# Recognizing a helical face of PatD with a minibinder

The site considered here on PatD, a cyanobacterial heterocyst frequency control protein, poses a problem of mixed chemistry. Along one helix, the nonpolar Leu78, Leu84 and Phe85 lie among charged residues such as Arg74, Lys77, Glu82 and Lys87. The helix ends at Ser88 and gives way to a loop of Ser89, Val90 and Ser91. A partner must cover the greasy patches while accommodating polar groups that would otherwise be satisfied by water.

Target sequence: MLPKSHFPLLSDWLNLLVEFQKIFTSNSDDIDQIFSQWRKIQNYLQTEIMTFEENNIDISAFPQWQSWQRETHRYWKLINTELLFWKSSVSPSTKQKRKESVLQHLQGMIQLTIKNQ

Starting binder, 72 residues: MEREELRALIKELIEIFEVFLEDIDEDDEEYRAALEALKERIKNVTSEDEYEEFQEELFELVEAYNEENDAA

This is the structural model for those sequences.
Amino acid sequence: MLPKSHFPLLSDWLNLLVEFQKIFTSNSDDIDQIFSQWRKIQNYLQTEIMTFEENNIDISAFPQWQSWQRETHRYWKLINTELLFWKSSVSPSTKQKRKESVLQHLQGMIQLTIKNQ
Amino acid sequence: MEREELRALIKELIEIFEVFLEDIDEDDEEYRAALEALKERIKNVTSEDEYEEFQEELFELVEAYNEENDAA
């Protein structure tokens, strides 16, 4: 369980992910909107999550936070890969397969975030 | 598929190569070499079937890299 002093960060992160989920499921034809939201997620991960230093956290909770940080970054990389290949896919079946994979992993990342609130 | 459409897809796939070349650790020589070899081969793609085959190969390589480097 992550320390409670980071709940605003987790809440902001969760809101970004849920907004992306809504955009991606409701209008997968709007490539610019999808990647605009994904860029916001990338920027938040890089500037707020991955830069959060150990001196800002209770020492007893730091291993749990590092574990969450690492697993969240792993999810982001996996989804980022699948999104790029979804965009570049030609076959409707491949494109649908990639979309389903993105949504599955996105849901996993959302659940990981909820679990650590 | 029209020739212009194929060229646009190849350009997009090359951009994906560049993204993952920046993401690959310099110490992962095997993955970097495999990625560079794929990048050279895509220049010779002349059909949609060949494009789809290369897209899948690149996807699998990047997925293998990401699975091996889950902390990166």

The binder meets this surface with its first and third helices. All structures and binding effects below are model predictions, and experiments might show otherwise. Each mutant is compared with its parent, the best design up to that point, and substitutions always belong to the binder.

## 1. Tyr51→Gln

Tyr51→Gln is predicted to be very harmful. In the parent, this third-helix tyrosine lies against the target's Val90 and hydrogen-bonds to the backbone of Ser88. With glutamine, the binder cannot be placed on the target with confidence. An amide can form hydrogen bonds but offers no broad, rigid face, so the missing ring is a plausible cause.

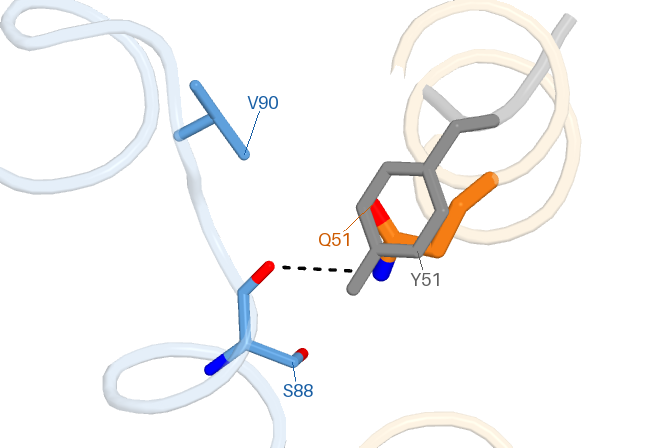
Tyr51→Gln beside the target's Ser88 and Val90, with the old side chain in gray, the new one in orange and target residues in blue. Dashes in these pictures mark polar contacts in a single prediction; the text follows the consensus of the predictions, so the two can differ.

## 2. Val62→Ser

Val62→Ser is predicted to be harmless. The third-helix valine rests on the target's Thr81, whereas the smaller serine only grazes Thr81 and Phe85. That contact apparently contributes little, and the parent is retained.

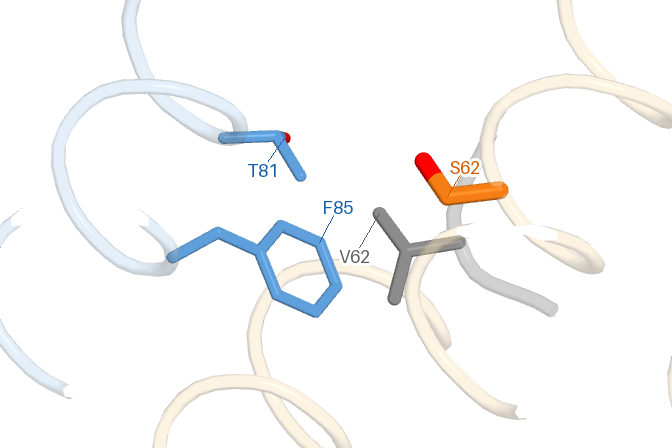
Val62→Ser near the target's Thr81 and Phe85.

## 3. Met1→Phe/Leu13→Met/Asp23→Asn

Met1→Phe/Leu13→Met/Asp23→Asn gives a large predicted loss. At the binder's N-terminus, phenylalanine covers the target's Val90 as methionine did. In the first helix, Leu13 scarcely reaches the target's Ser88, while Met13 meets Phe85. Neutral Asn23 forfeits the aspartate's salt bridge to the target's Lys77. That is the most visible cost, but the blame cannot be assigned to one substitution.

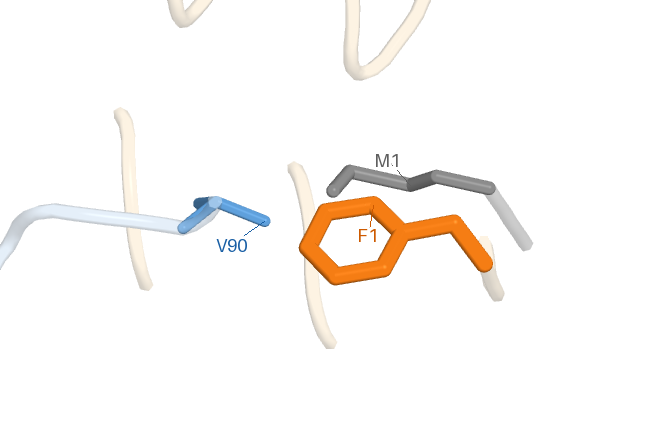
Met1→Phe beside the target's Val90.

## 4. Ile16→Met/Tyr51→Thr/Leu58→Arg

Ile16→Met/Tyr51→Thr/Leu58→Arg is predicted to destabilize the complex severely. In the parent, first-helix Ile16 contacts the target's Leu84 and Phe85, third-helix Leu58 also meets Phe85, and Tyr51 engages Ser88 and Val90. The mutant has no reliable bound arrangement. Removing the ring at 51 might suffice, as mutant 1 suggests, and a charge beside the target's Phe85 could add to the damage.

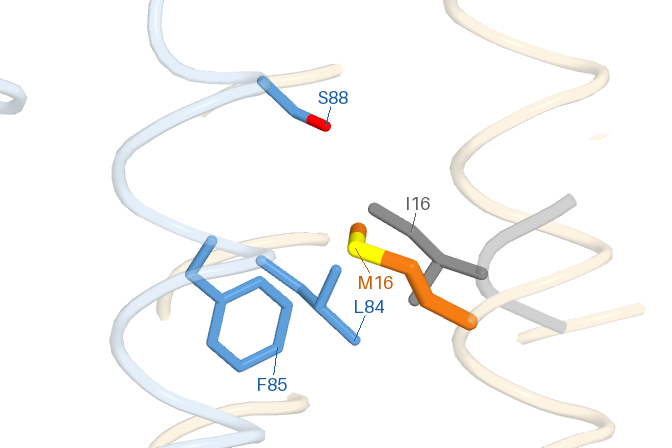
Ile16→Met near the target's Leu84, Phe85 and Ser88.

## 5. Glu48→Leu/Glu63→Asp/Ala72→Asp

Glu48→Leu/Glu63→Asp/Ala72→Asp is expected to hurt. Leu48 keeps the glutamate's contact with the target's Val90. Shortening residue 63 withdraws a negative charge from the target's Glu82, and the C-terminal Asp72 gains a salt bridge to the target's Arg70, where alanine had no lasting contact. Both changes look favorable. The binder's Met1 does leave Val90, but the contacts do not clearly explain the result.

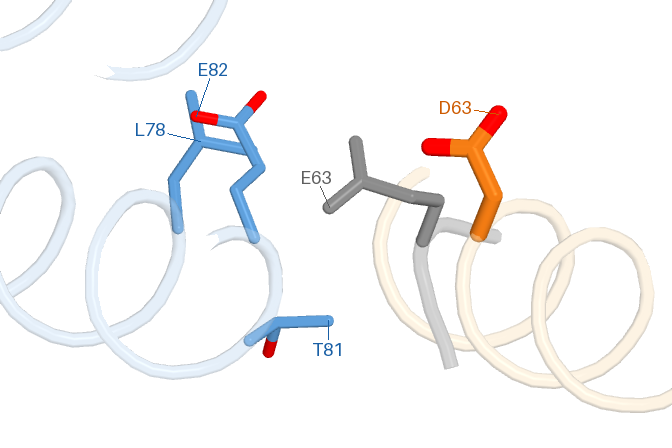
Glu63→Asp near the target's Leu78, Thr81 and Glu82.

## 6. Ile16→Gln/Phe20→Ser

Ile16→Gln/Phe20→Ser is predicted to diminish binding. Glutamine still reaches the target's Leu84 but loses the isoleucine's contact with Phe85. One turn along the first helix, serine gives up the phenylalanine's contact with the target's Thr81. Both substitutions trade hydrocarbon for polar groups, probably leaving this nonpolar stretch less well covered.

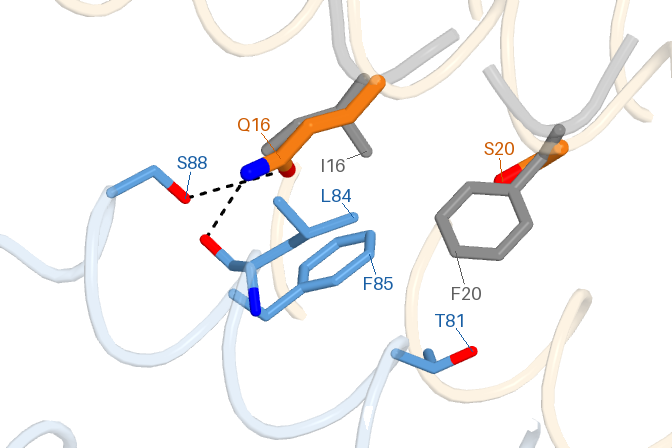
Ile16→Gln/Phe20→Ser opposite the target's Thr81, Leu84, Phe85 and Ser88.

## 7. Asp49→Glu/Gln55→His/Phe59→Tyr

Asp49→Glu/Gln55→His/Phe59→Tyr is predicted to boost binding. All three lie in the third helix, though residue 49 makes no lasting target contact in either form. Like glutamine, His55 touches the target's Phe85 and hydrogen-bonds to its backbone and to Ser88. It loses a hydrogen bond to Ser89 but lays its ring against both serines.

Tyr59 preserves the phenylalanine's contacts with the target's Phe85 and Arg98 and adds packing and a hydrogen bond with Glu82. The binder's Glu63 also no longer crowds that like charge. Rings bearing polar groups seem suited to this mixed surface, although their separate contributions are unknown. This mutant becomes the parent.

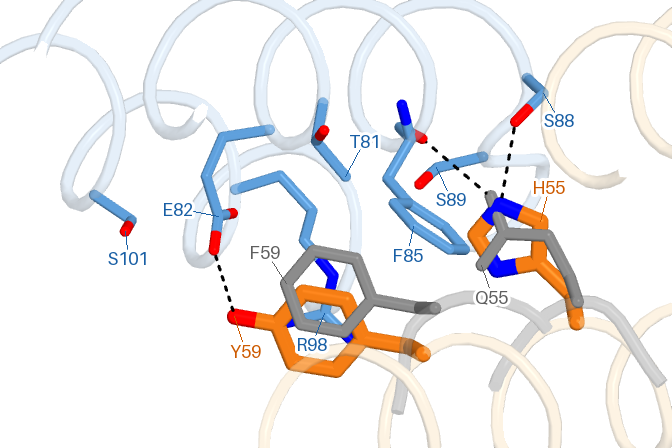
Gln55→His/Phe59→Tyr with the target's Glu82, Phe85, Ser88, Ser89 and Arg98.

## 8. Glu52→Leu

Glu52→Leu is predicted to leave binding essentially unchanged. Either side chain lies against the target's Val90 from the third helix, while the binder's Glu48 loses its own Val90 contact in the mutant. Extra hydrophobicity here seems to bring no net return, and Glu52 stays.

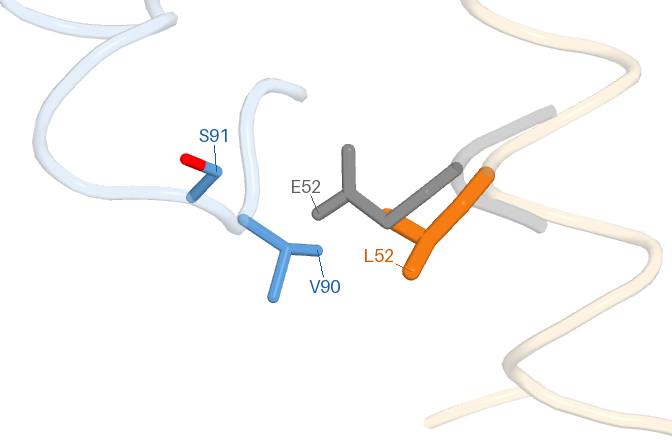
Glu52→Leu beside the target's Val90 and Ser91.

## 9. Asp70→Gln

For Asp70→Gln, the prediction is neither gain nor loss. Near the end of the third helix, aspartate forms a salt bridge with the target's Arg74, which glutamine merely brushes. Ion pairs open to solvent are often worth little because water competes for both charges, and that may apply here. The parent stands.

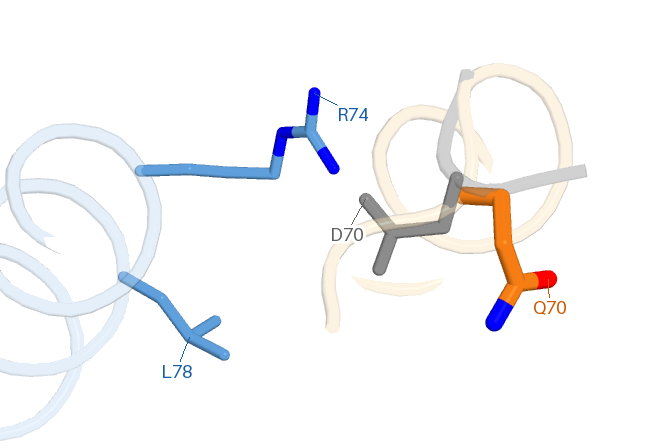
Asp70→Gln near the target's Arg74 and Leu78.

## 10. Phe17→Val/Leu58→Met

Phe17→Val/Leu58→Met is predicted to be helpful. First-helix residue 17 has no steady contact with the target before or after, and Met58 meets the target's Phe85 as leucine did. Elsewhere in the binder, Leu13 gains contact with that ring while Val19 leaves the target's Leu84. A flexible methionine and a smaller residue at 17 may let the helices settle more closely around Phe85. Neither is tested alone, and both are carried forward.

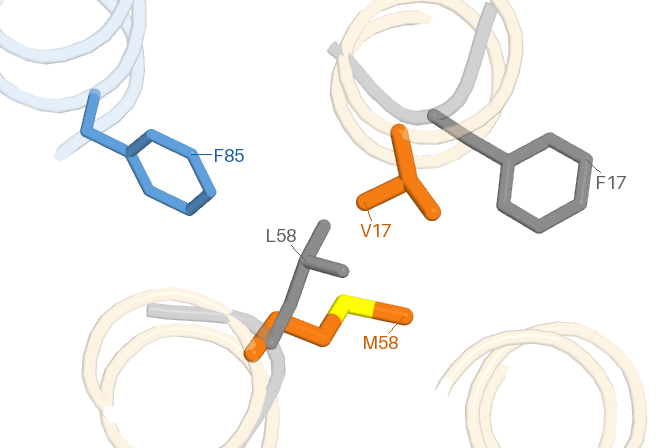
Phe17→Val/Leu58→Met with the target's Phe85.

## 11. Asp70→Leu

Asp70→Leu is predicted to stabilize the complex. In the current parent, aspartate simply rests against the target's Arg74, whereas leucine contacts both Arg74 and Tyr75. Further contacts appear along the third helix: the binder's Val62 meets the target's Thr81, Glu63 meets Glu82, and Asn66 hydrogen-bonds to Thr81.

Arginine's long aliphatic stem and tyrosine's ring can both receive a nonpolar side chain. Since glutamine made no difference at this position, the benefit probably comes from added hydrophobic contact rather than from removing the charge. Leu70 joins the parent.

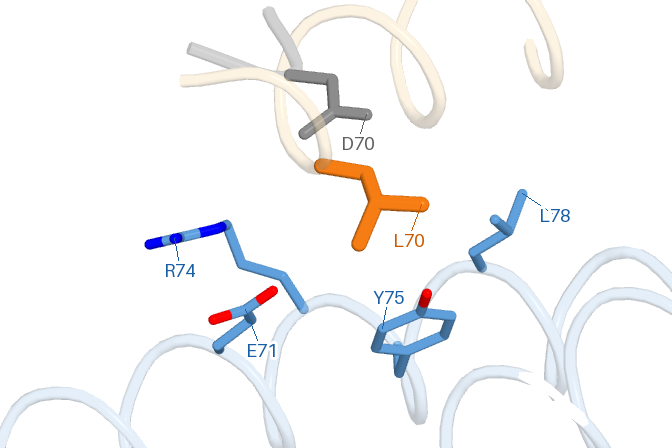
Asp70→Leu among the target's Glu71, Arg74, Tyr75 and Leu78.

## 12. Met58→Phe

Met58→Phe is predicted to diminish binding sharply. The new ring still touches the target's Phe85, but the binder's Leu13 and Ile16 both lose contact with it, and Met1 leaves the target's Val90. A new hydrogen bond from the binder's His55 to the target's Ser89 backbone does not compensate. A space that accepts leucine or methionine appears too tight for a rigid ring, which may push the first helix aside.

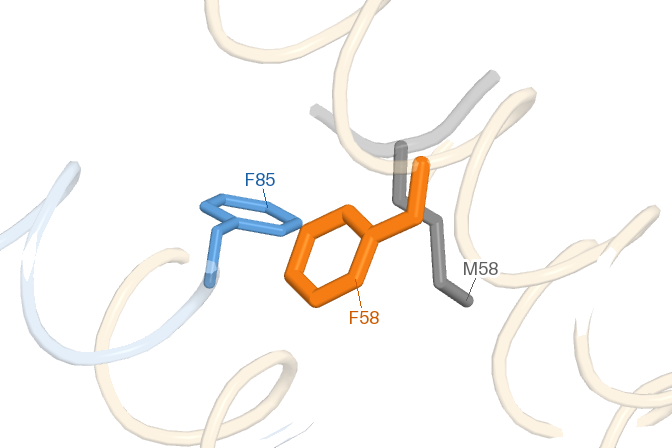
Met58→Phe against the target's Phe85.

## 13. Ile24→Gln/Glu56→Asp/Asn66→Leu

Ile24→Gln/Glu56→Asp/Asn66→Leu is a predicted loss. Loop residue 24 stays clear of the target, and Asp56 keeps the glutamate's salt bridge to the target's Arg98. Leu66 touches the target's Leu78 and Thr81 but cannot reproduce the asparagine's hydrogen bond to Thr81. The binder also loses Val62's contact with Thr81 and Ala72's backbone hydrogen bond to the target's Arg74. The end of the third helix seems less well seated, though no single cause is isolated.

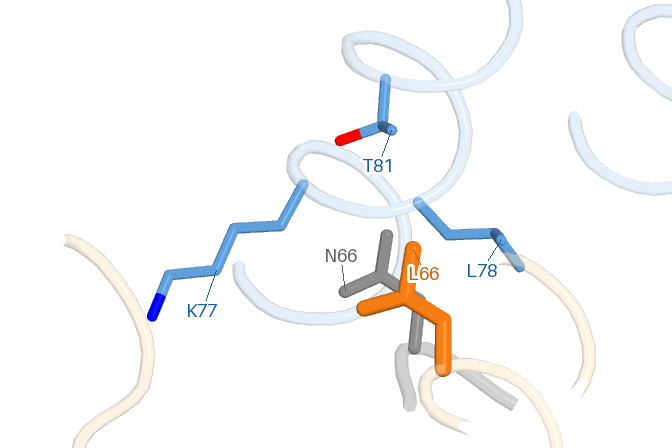
Asn66→Leu near the target's Lys77, Leu78 and Thr81.

## 14. Tyr51→Phe

Tyr51→Phe is predicted to be harmless. Removing the hydroxyl removes the hydrogen bond to the target's Ser88 backbone, but the ring remains on Val90, which the binder's Leu9 now also touches. Set beside the glutamine and threonine mutants, this suggests that the ring matters far more than the hydrogen bond. With no gain predicted, tyrosine is kept.

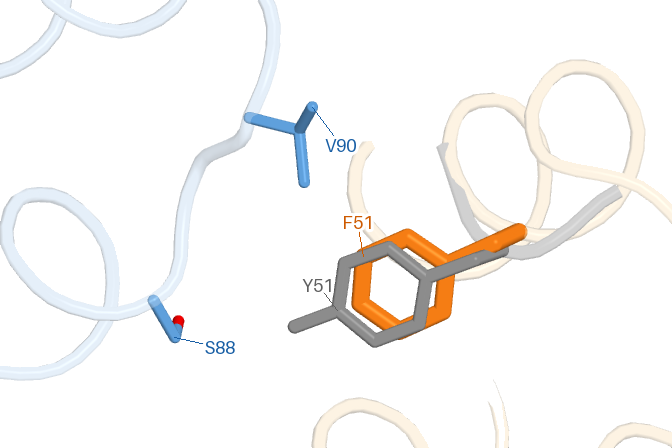
Tyr51→Phe beside the target's Ser88 and Val90.

## 15. Ile16→Asp/Glu52→Asp/Glu53→Lys

Ile16→Asp/Glu52→Asp/Glu53→Lys is predicted to be harmful. Asp16 retains contact with the target's Leu84 but not Phe85. The shorter Asp52 loses the glutamate's packing and hydrogen bond with the target's Val90, only skimming it and Ser91. Residue 53 has no steady target contact in either form.

The binder's Leu70 gains contact with the target's Lys77, but Asp23 loses its salt bridge there, Leu13 leaves Phe85, and Glu63 leaves Glu82. A carboxylate is costly to strip of water against a nonpolar patch, making Asp16 the likeliest culprit, in keeping with mutant 6.

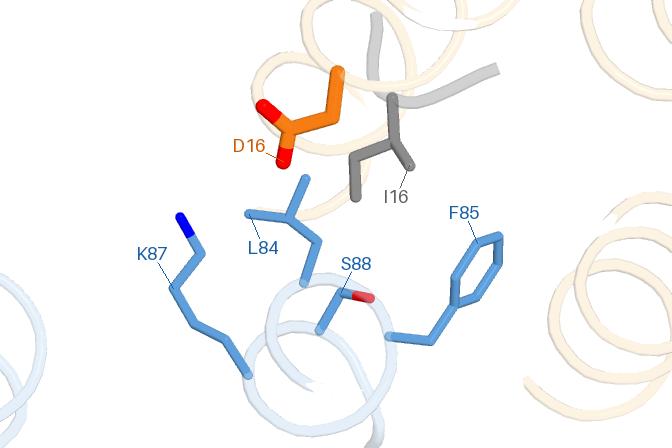
Ile16→Asp near the target's Leu84, Phe85, Lys87 and Ser88.

## 16. Glu56→Asp

Glu56→Asp on its own is expected neither to help nor to hurt. Both acids reach the target's Arg98 from the third helix, perhaps because arginine is flexible enough to absorb the difference in length. This substitution alone is therefore unlikely to explain mutant 13. The parent keeps Glu56.

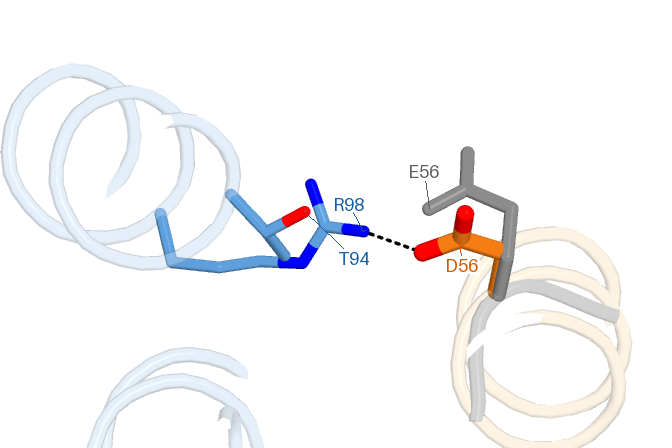
Glu56→Asp near the target's Thr94 and Arg98.

## 17. Glu52→Asp/Val62→Thr/Asn66→Leu

Glu52→Asp/Val62→Thr/Asn66→Leu has no appreciable predicted effect. Asp52 again largely withdraws from the target's Val90. Thr62 keeps the valine's contact with the target's Phe85 but not Thr81, and Leu66 again replaces a hydrogen bond to Thr81 with packing. The binder's Tyr59 gains a hydrogen bond to the target's Ser101.

Barring compensation, these positions are tolerant. That strengthens the case against Asp16 in mutant 15 and raises the possibility that Ile24→Gln disturbs the binder's own fold in mutant 13. The parent is unchanged.

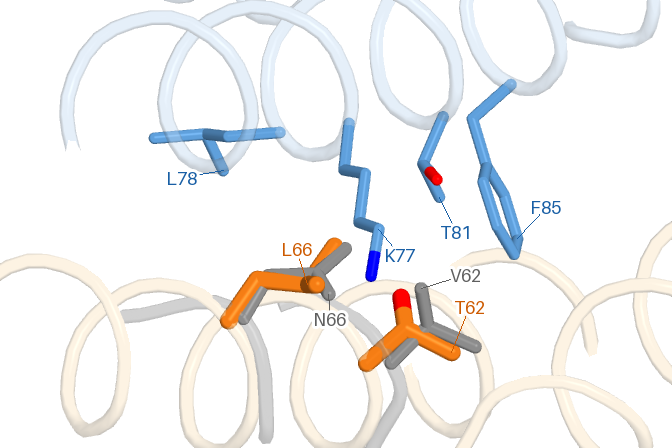
Val62→Thr/Asn66→Leu opposite the target's Lys77, Leu78, Thr81 and Phe85.

## The resulting complex

The best design overall is mutant 11, which carries Phe17→Val/Asp49→Glu/Gln55→His/Leu58→Met/Phe59→Tyr/Asp70→Leu. It represents a large predicted gain over the start, and its interface is modelled with confidence.

Final binder: MEREELRALIKELIEIVEVFLEDIDEDDEEYRAALEALKERIKNVTSEEEYEEFHEEMYELVEAYNEENLAA

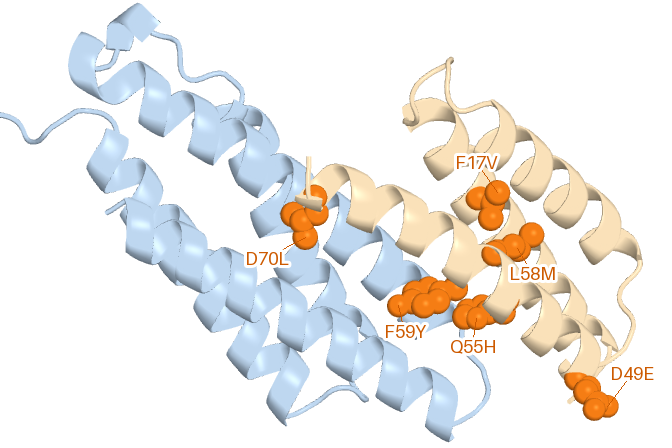
The final complex, with the target in pale blue, the binder in pale orange and side chains that differ from the start as orange spheres.

## What this face of PatD asks of a binder

The predictions favor a close, largely nonpolar enclosure of the target's Phe85, formed by the binder's Leu13, Ile16, His55, Met58, Tyr59 and Val62. Position 16 appears to need a hydrophobic side chain, and position 58 a flexible, nonaromatic one. Histidine at 55 and tyrosine at 59 are favored in combination, with His55 supplying hydrogen bonds at the end of the target helix. Tyr59's bond to the target's Glu82 does not persist in the final model and is a less certain asset.

On either side of this center, the predictions favor an aromatic ring at 51 against the target's Val90, and leucine at 70 against its Arg74 and Tyr75. An acid at 23 for the target's Lys77 seems worth keeping, though the evidence comes only from combined substitutions. Positions 52 and 62 allow some latitude, and either acid serves at 56. The changes to avoid, by these predictions, are removing the ring at 51, putting polar or charged groups at 16, and crowding the target's Phe85 with a ring at 58.